The target is an echinoidin-like protein from Asterias.

Target sequence: MAWKNPSLSKILFVLIVSTSNKVNGRCQKEGACPADWSKWGNNCYHFVENGLYWAQAQQHCVDIGGVLTAPHSREEEDYLLAWTNAGQLWINCNDISSEGTWECKEGTTTVDYRRWGSLPDNNDGGDGEDCAGMLSQGWNDISCTRWQEKFVCKQPIPIVWV

Starting nanobody binder, numbered sequentially along the chain: EVQLVESGGGLVQPGGSLRLSCAASDYSISGYVMGWYRQAPGKGREFVAAINLNDLTNYADSVKGRFTISRDNSKNTVYLQMNSLRAEDTAVYYCAADRYRYDKFDYWGQGTQVTVSS

Co-folded model of the target and the binder:
């Protein structure tokens, strides 16, 4: 981890302020996001401007220490679209295992939030494998294999022991 | 209603080049996925190329490296530069637009003929 601690006052602040009942015997606090990751809410995000096919985007996020984003709320979607200024972003949702039955995951955790766009789902891919992109108007179903798209990787804000 | 008008088709020798244009009216193309399809006589309509909201592009394998899709939002126009043309590229070429569904195009032009023959 290439986290840089910008000042020794951070250590002194914790020792002065955090004086009571440490459950695990050490005080902990939020760390900084890795270099080139942006902090929002309880997470760090990394925008990948080069488009990849969905499976490659998912793997790329894993390779850099995160997961392909599956949004949990409208607020998270609005942040990501505004922050990236992208017209559309891959999200970690697909109906690969059962057409019409969408699974969204954050790593191994199921995400229940949905915001499909107003147009009907019209899966014309023949193989029944669709993935999701998000836009300001709502989500699109897109062939997982015929289109590249921009995406955002996500990881929890790290915990630092002091 | 969205109107798409293709131009730039014609007769060309093998190895030659053509540039197709698709002018849109009644709406801005900047919010759409724009695409080119083609249809040869007696065959189904075939995907050629598309450009999305983020200017990412997708090509059929048969045209990769020879065809380039681009757009100019200030002219509300999409282009298909076709180089190293072959006889099998002979077809009617259609411009298409899709608001946010990449696998279904809602709007289509009337087509422009491209003929590649010696």
């Amino acid at each position: 981890m290439a986290w840089k601690n910008p000042s020794l006052s951070k250590i002194l602040f914790v020792l002065i302020v955090s004086t009571s009942n440490k459950v695990n015997g050490r005080c902990q606090k939020e760390g900084a996001c890795p270099a080139d990751w942006s902090k929002w809410g309880n997470n760090c995000y990394h925008f990948v401007e080069n488009g990849l096919y969905w499976a490659q985007a998912q793997q790329h996020c894993v390779d850099i220490g995160g997961v392909l984003t599956a949004p949990h709320s409208r607020e998270e979607e609005d942040y990501l679209l505004a922050w990236t200024n992208a017209g559309q972003l891959w999200i970690n949702c697909n109906d690969i295992s059962s057409e019409g039955t969408w699974e969204c995951k954050e790593g191994t955790t199921t995400v229940d939030y949905r915001r499909w766009g107003s147009l009907p789902d019209n899966n014309d891919g023949g193989d029944g494998e669709d993935c999701a992109g998000m836009l300001s108007q709502g989500w699109n179903d897109i062939s997982c294999t015929r289109w590249q798209e921009k995406f955002v990787c996500k990881q929890p804000i790290p915990i630092v022991w002091v | 209603e969205v109107q798409l008008v293709e131009s730039g088709g014609g007769l060309v020798q093998p190895g030659g080049s053509l540039r197709l244009s698709c002018a849109a009216s009644d709406y801005s193309i900047s919010g759409y996925v724009m695409g080119w399809y083609r249809q040869a006589p007696g065959k189904g309509r075939e995907f050629v190329a598309a450009i999305n909201l983020n200017d990412l592009t997708n090509y059929a394998d048969s045209v990769k490296g020879r065809f380039t899709i681009s757009r100019d939002n200030s002219k509300n126009t999409v282009y298909l530069q076709m180089n190293s043309l072959r006889a099998e590229d002979t077809a009617v070429y259609y411009c298409a637009a899709d608001r946010y569904r990449y696998d279904k195009f809602d709007y289509w032009g009337q087509g422009t003929q491209v003929t590649v023959s010696s």

All structures and binding outcomes here are computed predictions, not laboratory measurements.

Does the binder improve on the starting design with aspartate in place of both Asn52 and Asn58, and tyrosine in place of Arg101?

Prediction: No, binding declines sharply. No reliable pose emerges. These two CDR2 asparagines lie against target Trp147, with Asn52 hydrogen-bonding to target Glu149 and Asn58 to the backbone of target Arg146. Aspartate lacks their side-chain donor and may repel the glutamate. Arg101 makes little contact to begin with.

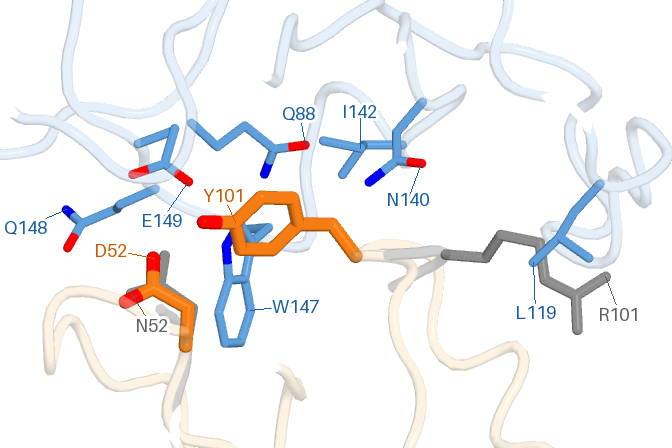
Tyr101 and Asp52 overlaid on the earlier pose near target Asn140, Trp147 and Glu149, with old side chains gray, new ones orange and target residues blue. The close-ups each come from a single predicted structure, whose polar contacts are dashed; the description keeps to bonds found in a majority of the models.

Do aspartate in place of Asn54 and arginine in place of Tyr102 leave binding better or worse than the running best?

Prediction: Worse. The binder's placement becomes uncertain. Asn54 hydrogen-bonds to target Glu149 and the backbone of target Gly87 and Gln88, a role aspartate would probably fill poorly. Arginine also gives up the ring that Tyr102 rests against target Gln88, Ile142 and Trp147.

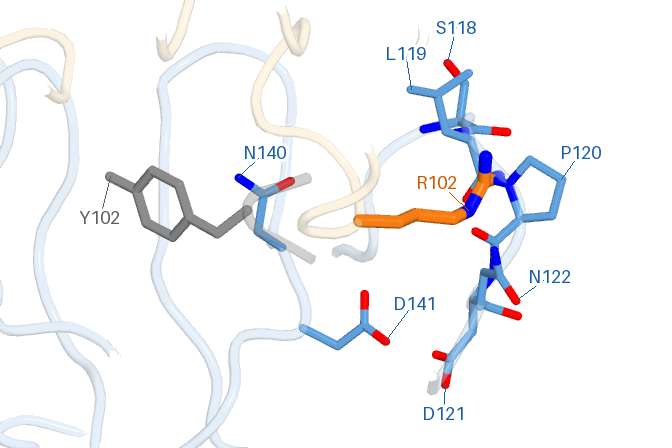
Arg102 overlaid on the earlier pose near target Asp121, Asn140 and Asp141.

Does the binder gain or lose affinity with phenylalanine in place of Leu56, arginine in place of Tyr100 and tyrosine in place of Arg101?

Prediction: It gains affinity. Leu56 touches only target Glu149, whereas the broader Phe56 also covers Asn50, Gly51, Gln148 and Lys150. In a shifted pose, Tyr101 meets target Asn140, while Arg100 gives up most of the old tyrosine's contacts and Tyr102 loses several of its own. The wider CDR2 packing may outweigh those losses. All three mutations carry forward.

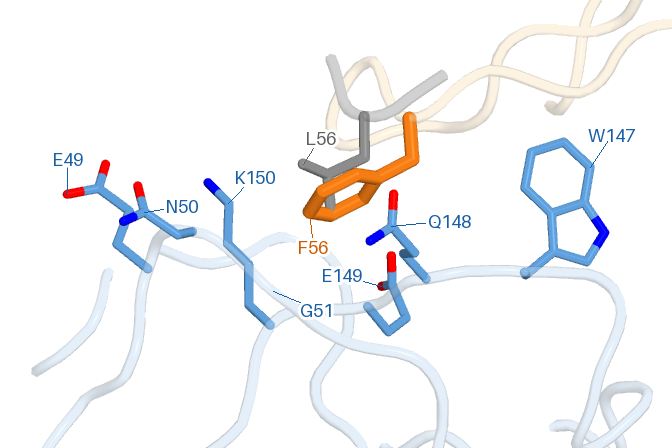
Phe56 beside target Asn50, Gly51, Gln148, Glu149 and Lys150.

True or false: with leucine in place of Ala50, glutamine in place of Ile51 and aspartate in place of Asn58, the binder no longer binds as well as the running best.

Prediction: True, it binds far less well. No dependable complex forms. Ala50 sits against target Trp147, where leucine may not fit, and Asn58 again loses its donor group. Ile51 only grazes that tryptophan, so its part is unclear.

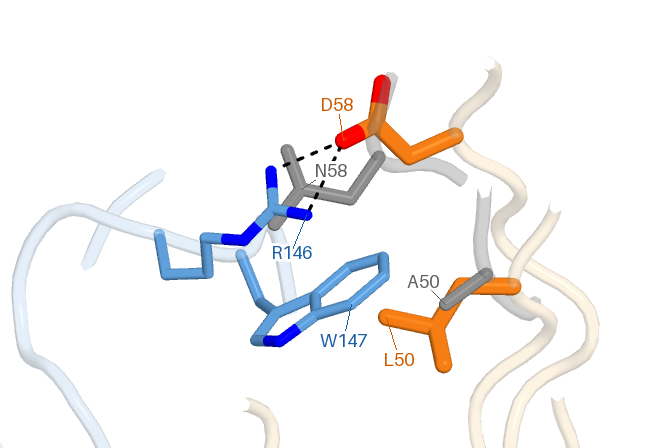
Asp58 and Leu50 near target Arg146 and Trp147.

Compared with the running best, does binding improve with tryptophan in place of Arg100 and histidine in place of Tyr101?

Prediction: Yes, binding improves. Arg100 scarcely reaches the target, but the broad tryptophan ring lies on its Gly117, Ser118, Gln137 and Asn140. Tyr101 merely rests on Asn140, whereas histidine, able to donate and accept, hydrogen-bonds to target Ser118, Asp141 and the Leu119 backbone. The pose shifts, and Tyr102 recovers its bond to target Gln88 and its packing on Ile142 and Trp147. A better-seated CDR3 likely explains the gain, and both mutations stay.

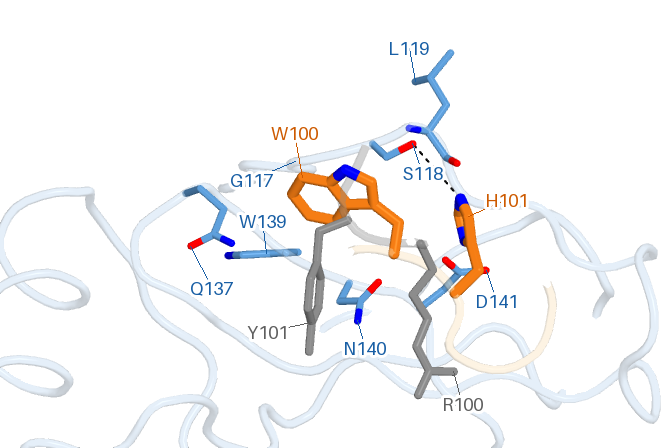
His101 and Trp100 near target Ser118, Gln137, Asn140 and Asp141, with the old binder overlaid on the new pose.

Is binding better or worse than the running best with tryptophan in place of Ile51, methionine in place of Tyr102 and arginine in place of Lys104?

Prediction: Worse. Met102 still touches target Ile142 and Trp147 but, lacking a hydroxyl, drops the bond to Gln88. Arg104 moves the salt bridge from target Asp121 to Asp141, and position 51 remains marginal. The binder's Val33 and Trp100 also lose packing, suggesting a looser fit overall.

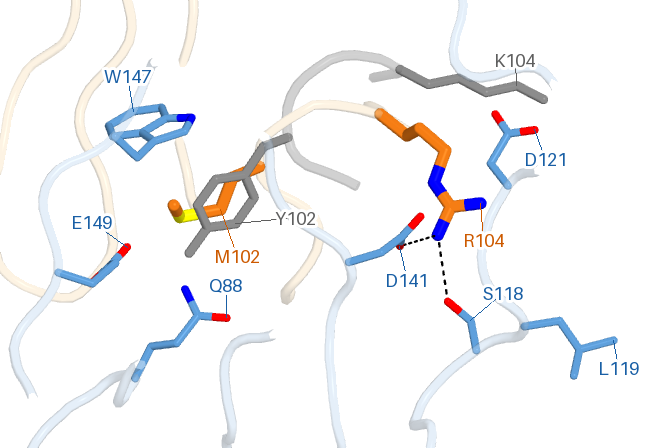
Met102 and Arg104 near target Gln88, Asp121, Asp141 and Trp147.

Is affinity gained or lost with arginine in place of Ile51, isoleucine in place of Asn54 and tryptophan in place of Tyr102?

Prediction: A great deal is lost. The variant has no convincing pose. Isoleucine cannot reproduce Asn54's side-chain hydrogen bonds, and tryptophan may be too bulky for Tyr102's place beside target Ile142 and Trp147. Arg51 adds charge at a position with almost no contact.

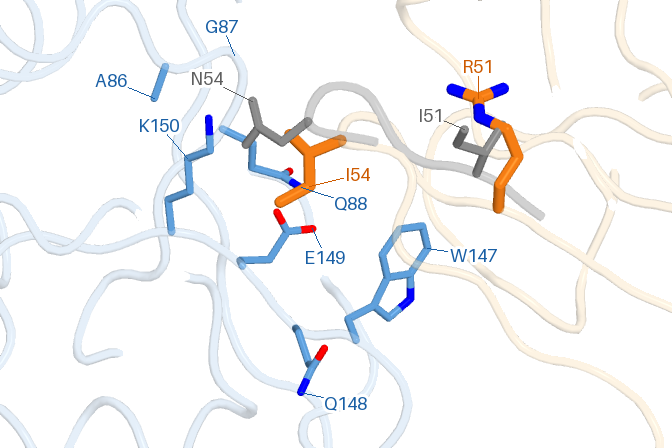
Ile54 and Arg51 near target Gly87, Gln88, Trp147 and Glu149.

True or false: histidine in place of Asn54, leucine in place of His101 and threonine in place of Asp103 leave the binder weaker than the running best.

Prediction: True, it binds much less well. It finds no settled position. Histidine is polar but may not match Asn54's geometry at the target's Gly87 loop, and leucine removes His101's side-chain bonds. Asp103 has no consistent contact to lose in this design.

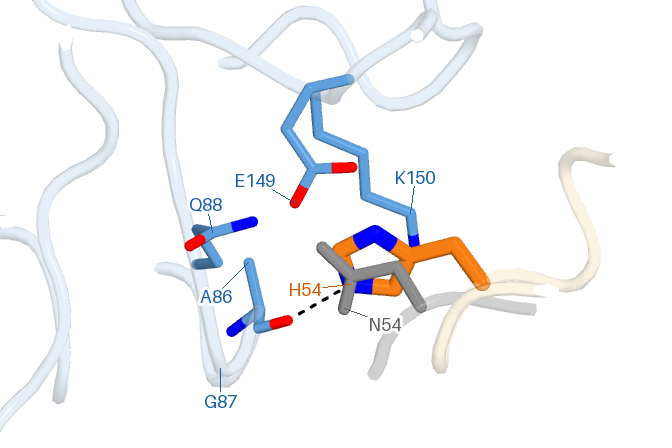
His54 beside target Gly87, Gln88, Glu149 and Lys150.

Does binding improve over the running best with tryptophan in place of Ile51, leucine in place of Phe56 and phenylalanine in place of Tyr59?

Prediction: Yes, binding improves. The mutated residues' own contacts do not explain it: Trp51 makes no lasting contact, Leu56 keeps only target Gln148 and Glu149, and Phe59 just brushes target Tyr53. Elsewhere, the binder's Asn52 and Asn58 gain hydrogen bonds to the target's Gln148 backbone, and framework Phe47 meets target Arg146, although His101 loses two bonds. The benefit may come indirectly from a resettled CDR2. All three mutations are kept.

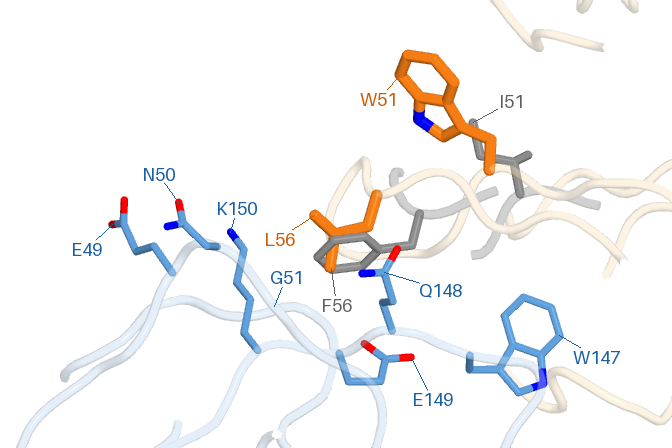
Leu56 and Trp51 with target Trp147, Gln148 and Glu149.

With tyrosine in place of Phe59, phenylalanine in place of Trp100 and leucine in place of Tyr102, does the binder hold the target more or less tightly than the running best?

Prediction: Far less tightly. Trp100 spans target Gly117, Leu135, Gln137 and Asn140, but the smaller phenylalanine retains only Gln137. Leu102 loses the tyrosine's packing and its bonds to target Gln88 and Glu149, and Asn52 comes away from target Trp147. Position 59 has little contact either way, so the CDR3 losses are the likelier cause.

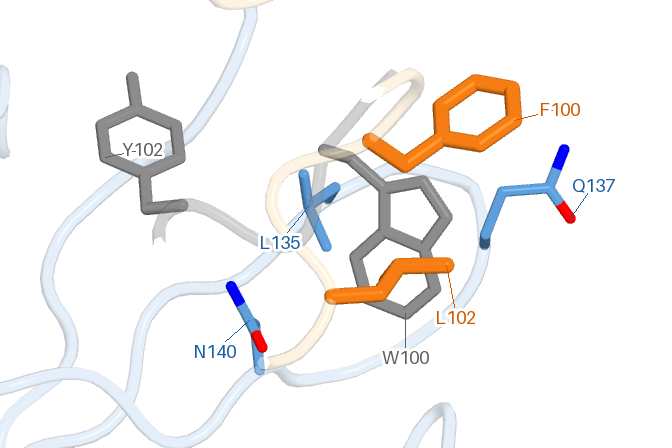
Leu102 and Phe100 near target Leu135, Gln137 and Asn140, with the old binder overlaid on the new pose.

Does the binder gain or lose affinity with arginine in place of Asn54, phenylalanine in place of Asn58 and tyrosine in place of Trp100?

Prediction: It loses affinity heavily. No trustworthy pose remains. Long, positive Arg54 may sit badly beside target Lys150, and Phe58 has no side-chain donor for the target's Gln148 backbone. Tyrosine offers a smaller ring than Trp100, though the starting design accommodates it.

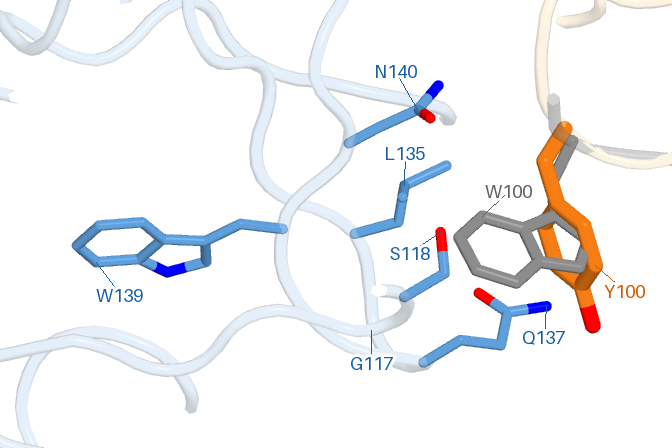
Tyr100 overlaid on the earlier pose near target Gly117, Leu135, Gln137 and Asn140.

True or false: with isoleucine in place of both Val33 and Asn52, and leucine in place of Lys104, binding falls short of the running best.

Prediction: True, by a wide margin. The complex is poorly defined. Val33, in CDR1, and Asn52 both touch target Trp147, which two isoleucines may crowd. The mutations also remove Asn52's bonding amide and the charge with which Lys104 bridges target Asp121 and Asp141.

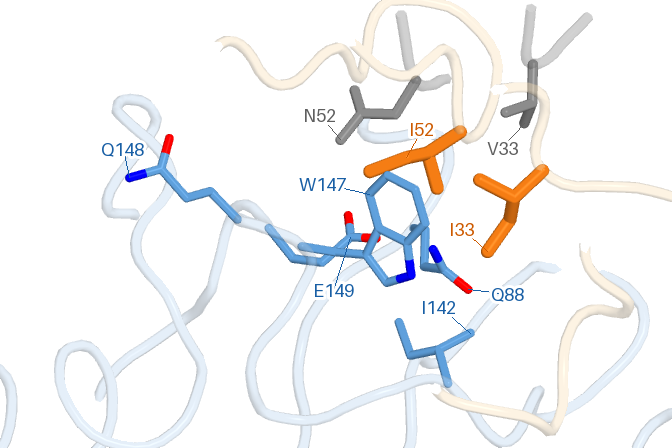
Ile52 and Ile33 around target Trp147, Gln148 and Glu149.

Against the running best, is binding improved by arginine in place of Asn52, aspartate in place of Asn54 and threonine in place of Asp103?

Prediction: No, binding drops steeply. The binder cannot be placed reliably. Arg52 may be too long for the space beside target Trp147, and Asp54 would bring negative charge toward target Glu149. In the running best, Asp103 forms a salt bridge with target Arg146 and hydrogen-bonds to its Trp147 and Ser143 backbone; threonine cannot keep that bridge.

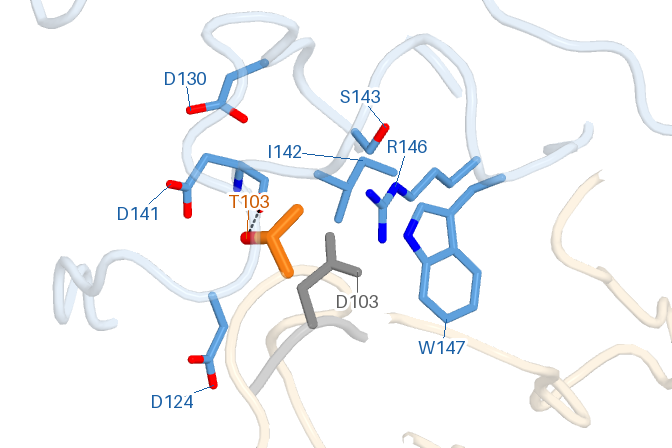
Thr103 near target Ser143, Arg146 and Trp147.

Is the binder better or worse than the running best with asparagine in place of Leu53, leucine in place of Thr57 and tyrosine in place of Trp100?

Prediction: Far worse. No clear binding mode appears. Leu53 lays a nonpolar side chain on target Gly87, which asparagine may cover poorly, and Tyr100 shrinks the CDR3 ring. Thr57 only skims target Gln148. The old contacts do not fully explain so large a fall.

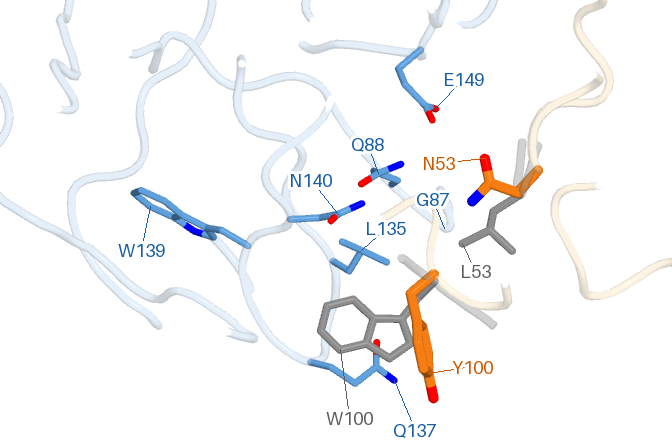
Tyr100 and Asn53 near target Gly87, Leu135, Gln137 and Asn140.

Is affinity gained or lost with isoleucine in place of Leu56, tryptophan in place of Phe59 and asparagine in place of Asp103?

Prediction: Neither; affinity is about unchanged. Ile56 keeps target Gln148 but loses Glu149, and Trp59 holds no regular contact. Asn103 gives up the aspartate's salt bridge and hydrogen bonds, only brushing target Asp141. That network therefore seems less important than it looks. The running best stands.

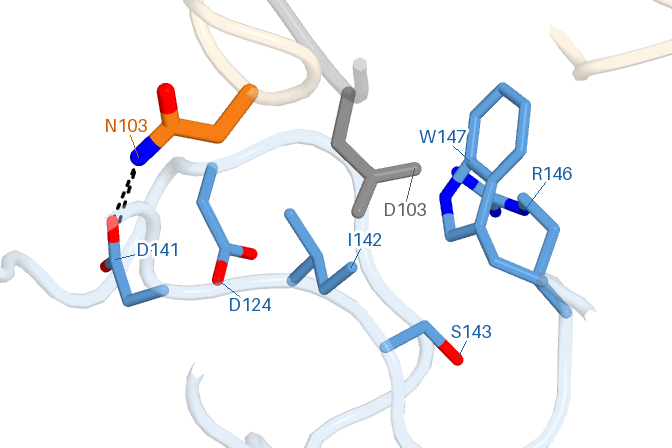
Asn103 near target Asp141, Ser143, Arg146 and Trp147.

True or false: with phenylalanine in place of Asn54, alanine in place of Tyr102 and arginine in place of Phe105, the binder no longer matches the running best.

Prediction: True, it binds far less well. No credible pose results. Phenylalanine and alanine remove both side chains that hydrogen-bond to target Glu149, and alanine probably leaves a gap beside target Ile142 and Trp147. Phe105 has only a faint contact with that tryptophan.

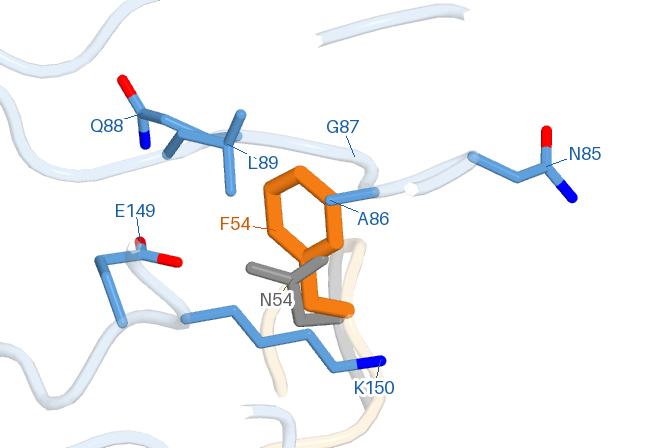
Phe54 overlaid on the earlier pose near target Gly87, Gln88, Glu149 and Lys150.

The overall best comes from the ninth trial, with tryptophan in place of Ile51, phenylalanine in place of Tyr59, tryptophan in place of Tyr100 and histidine in place of Arg101. It is predicted to bind far better than the start, with moderate confidence in its interface.

Final sequence: EVQLVESGGGLVQPGGSLRLSCAASDYSISGYVMGWYRQAPGKGREFVAAWNLNDLTNFADSVKGRFTISRDNSKNTVYLQMNSLRAEDTAVYYCAADRWHYDKFDYWGQGTQVTVSS

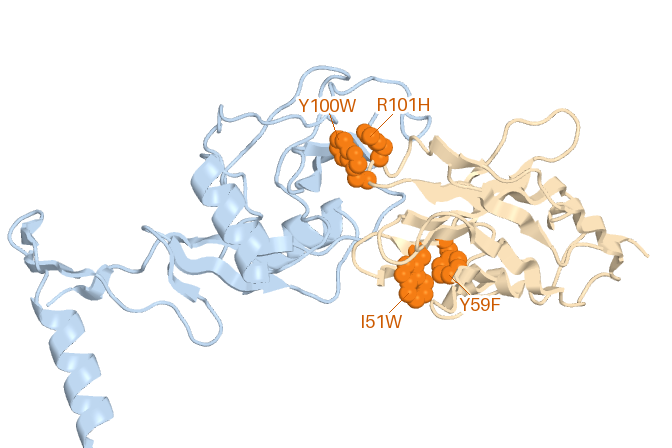
The whole final complex, with the target pale blue, the binder pale orange and side chains that differ from the start as orange spheres.

The predictions favor a binder that surrounds target Trp147 with compact side chains: Val33, Ala50, Asn52 and Asn58, the last two also bonding to the target's Gln148 backbone. They favor Asn54's neutral amide between the target's Gly87 loop and Glu149, with nonpolar Leu53 alongside. In CDR3, they favor a large ring at 100 over target Gln137 and Asn140, tyrosine at 102 for both packing and hydrogen bonding, and lysine at 104 facing target Asp121 and Asp141. His101 accompanies a gain, though some of its bonds later lapse. Positions 56, 59 and 103 appear more tolerant.

The changes to avoid are added charge or bulk at the three CDR2 asparagines, crowding of target Trp147, and replacement of Tyr102. Since every trial combines mutations, these preferences are inferences from recurring patterns rather than isolated effects.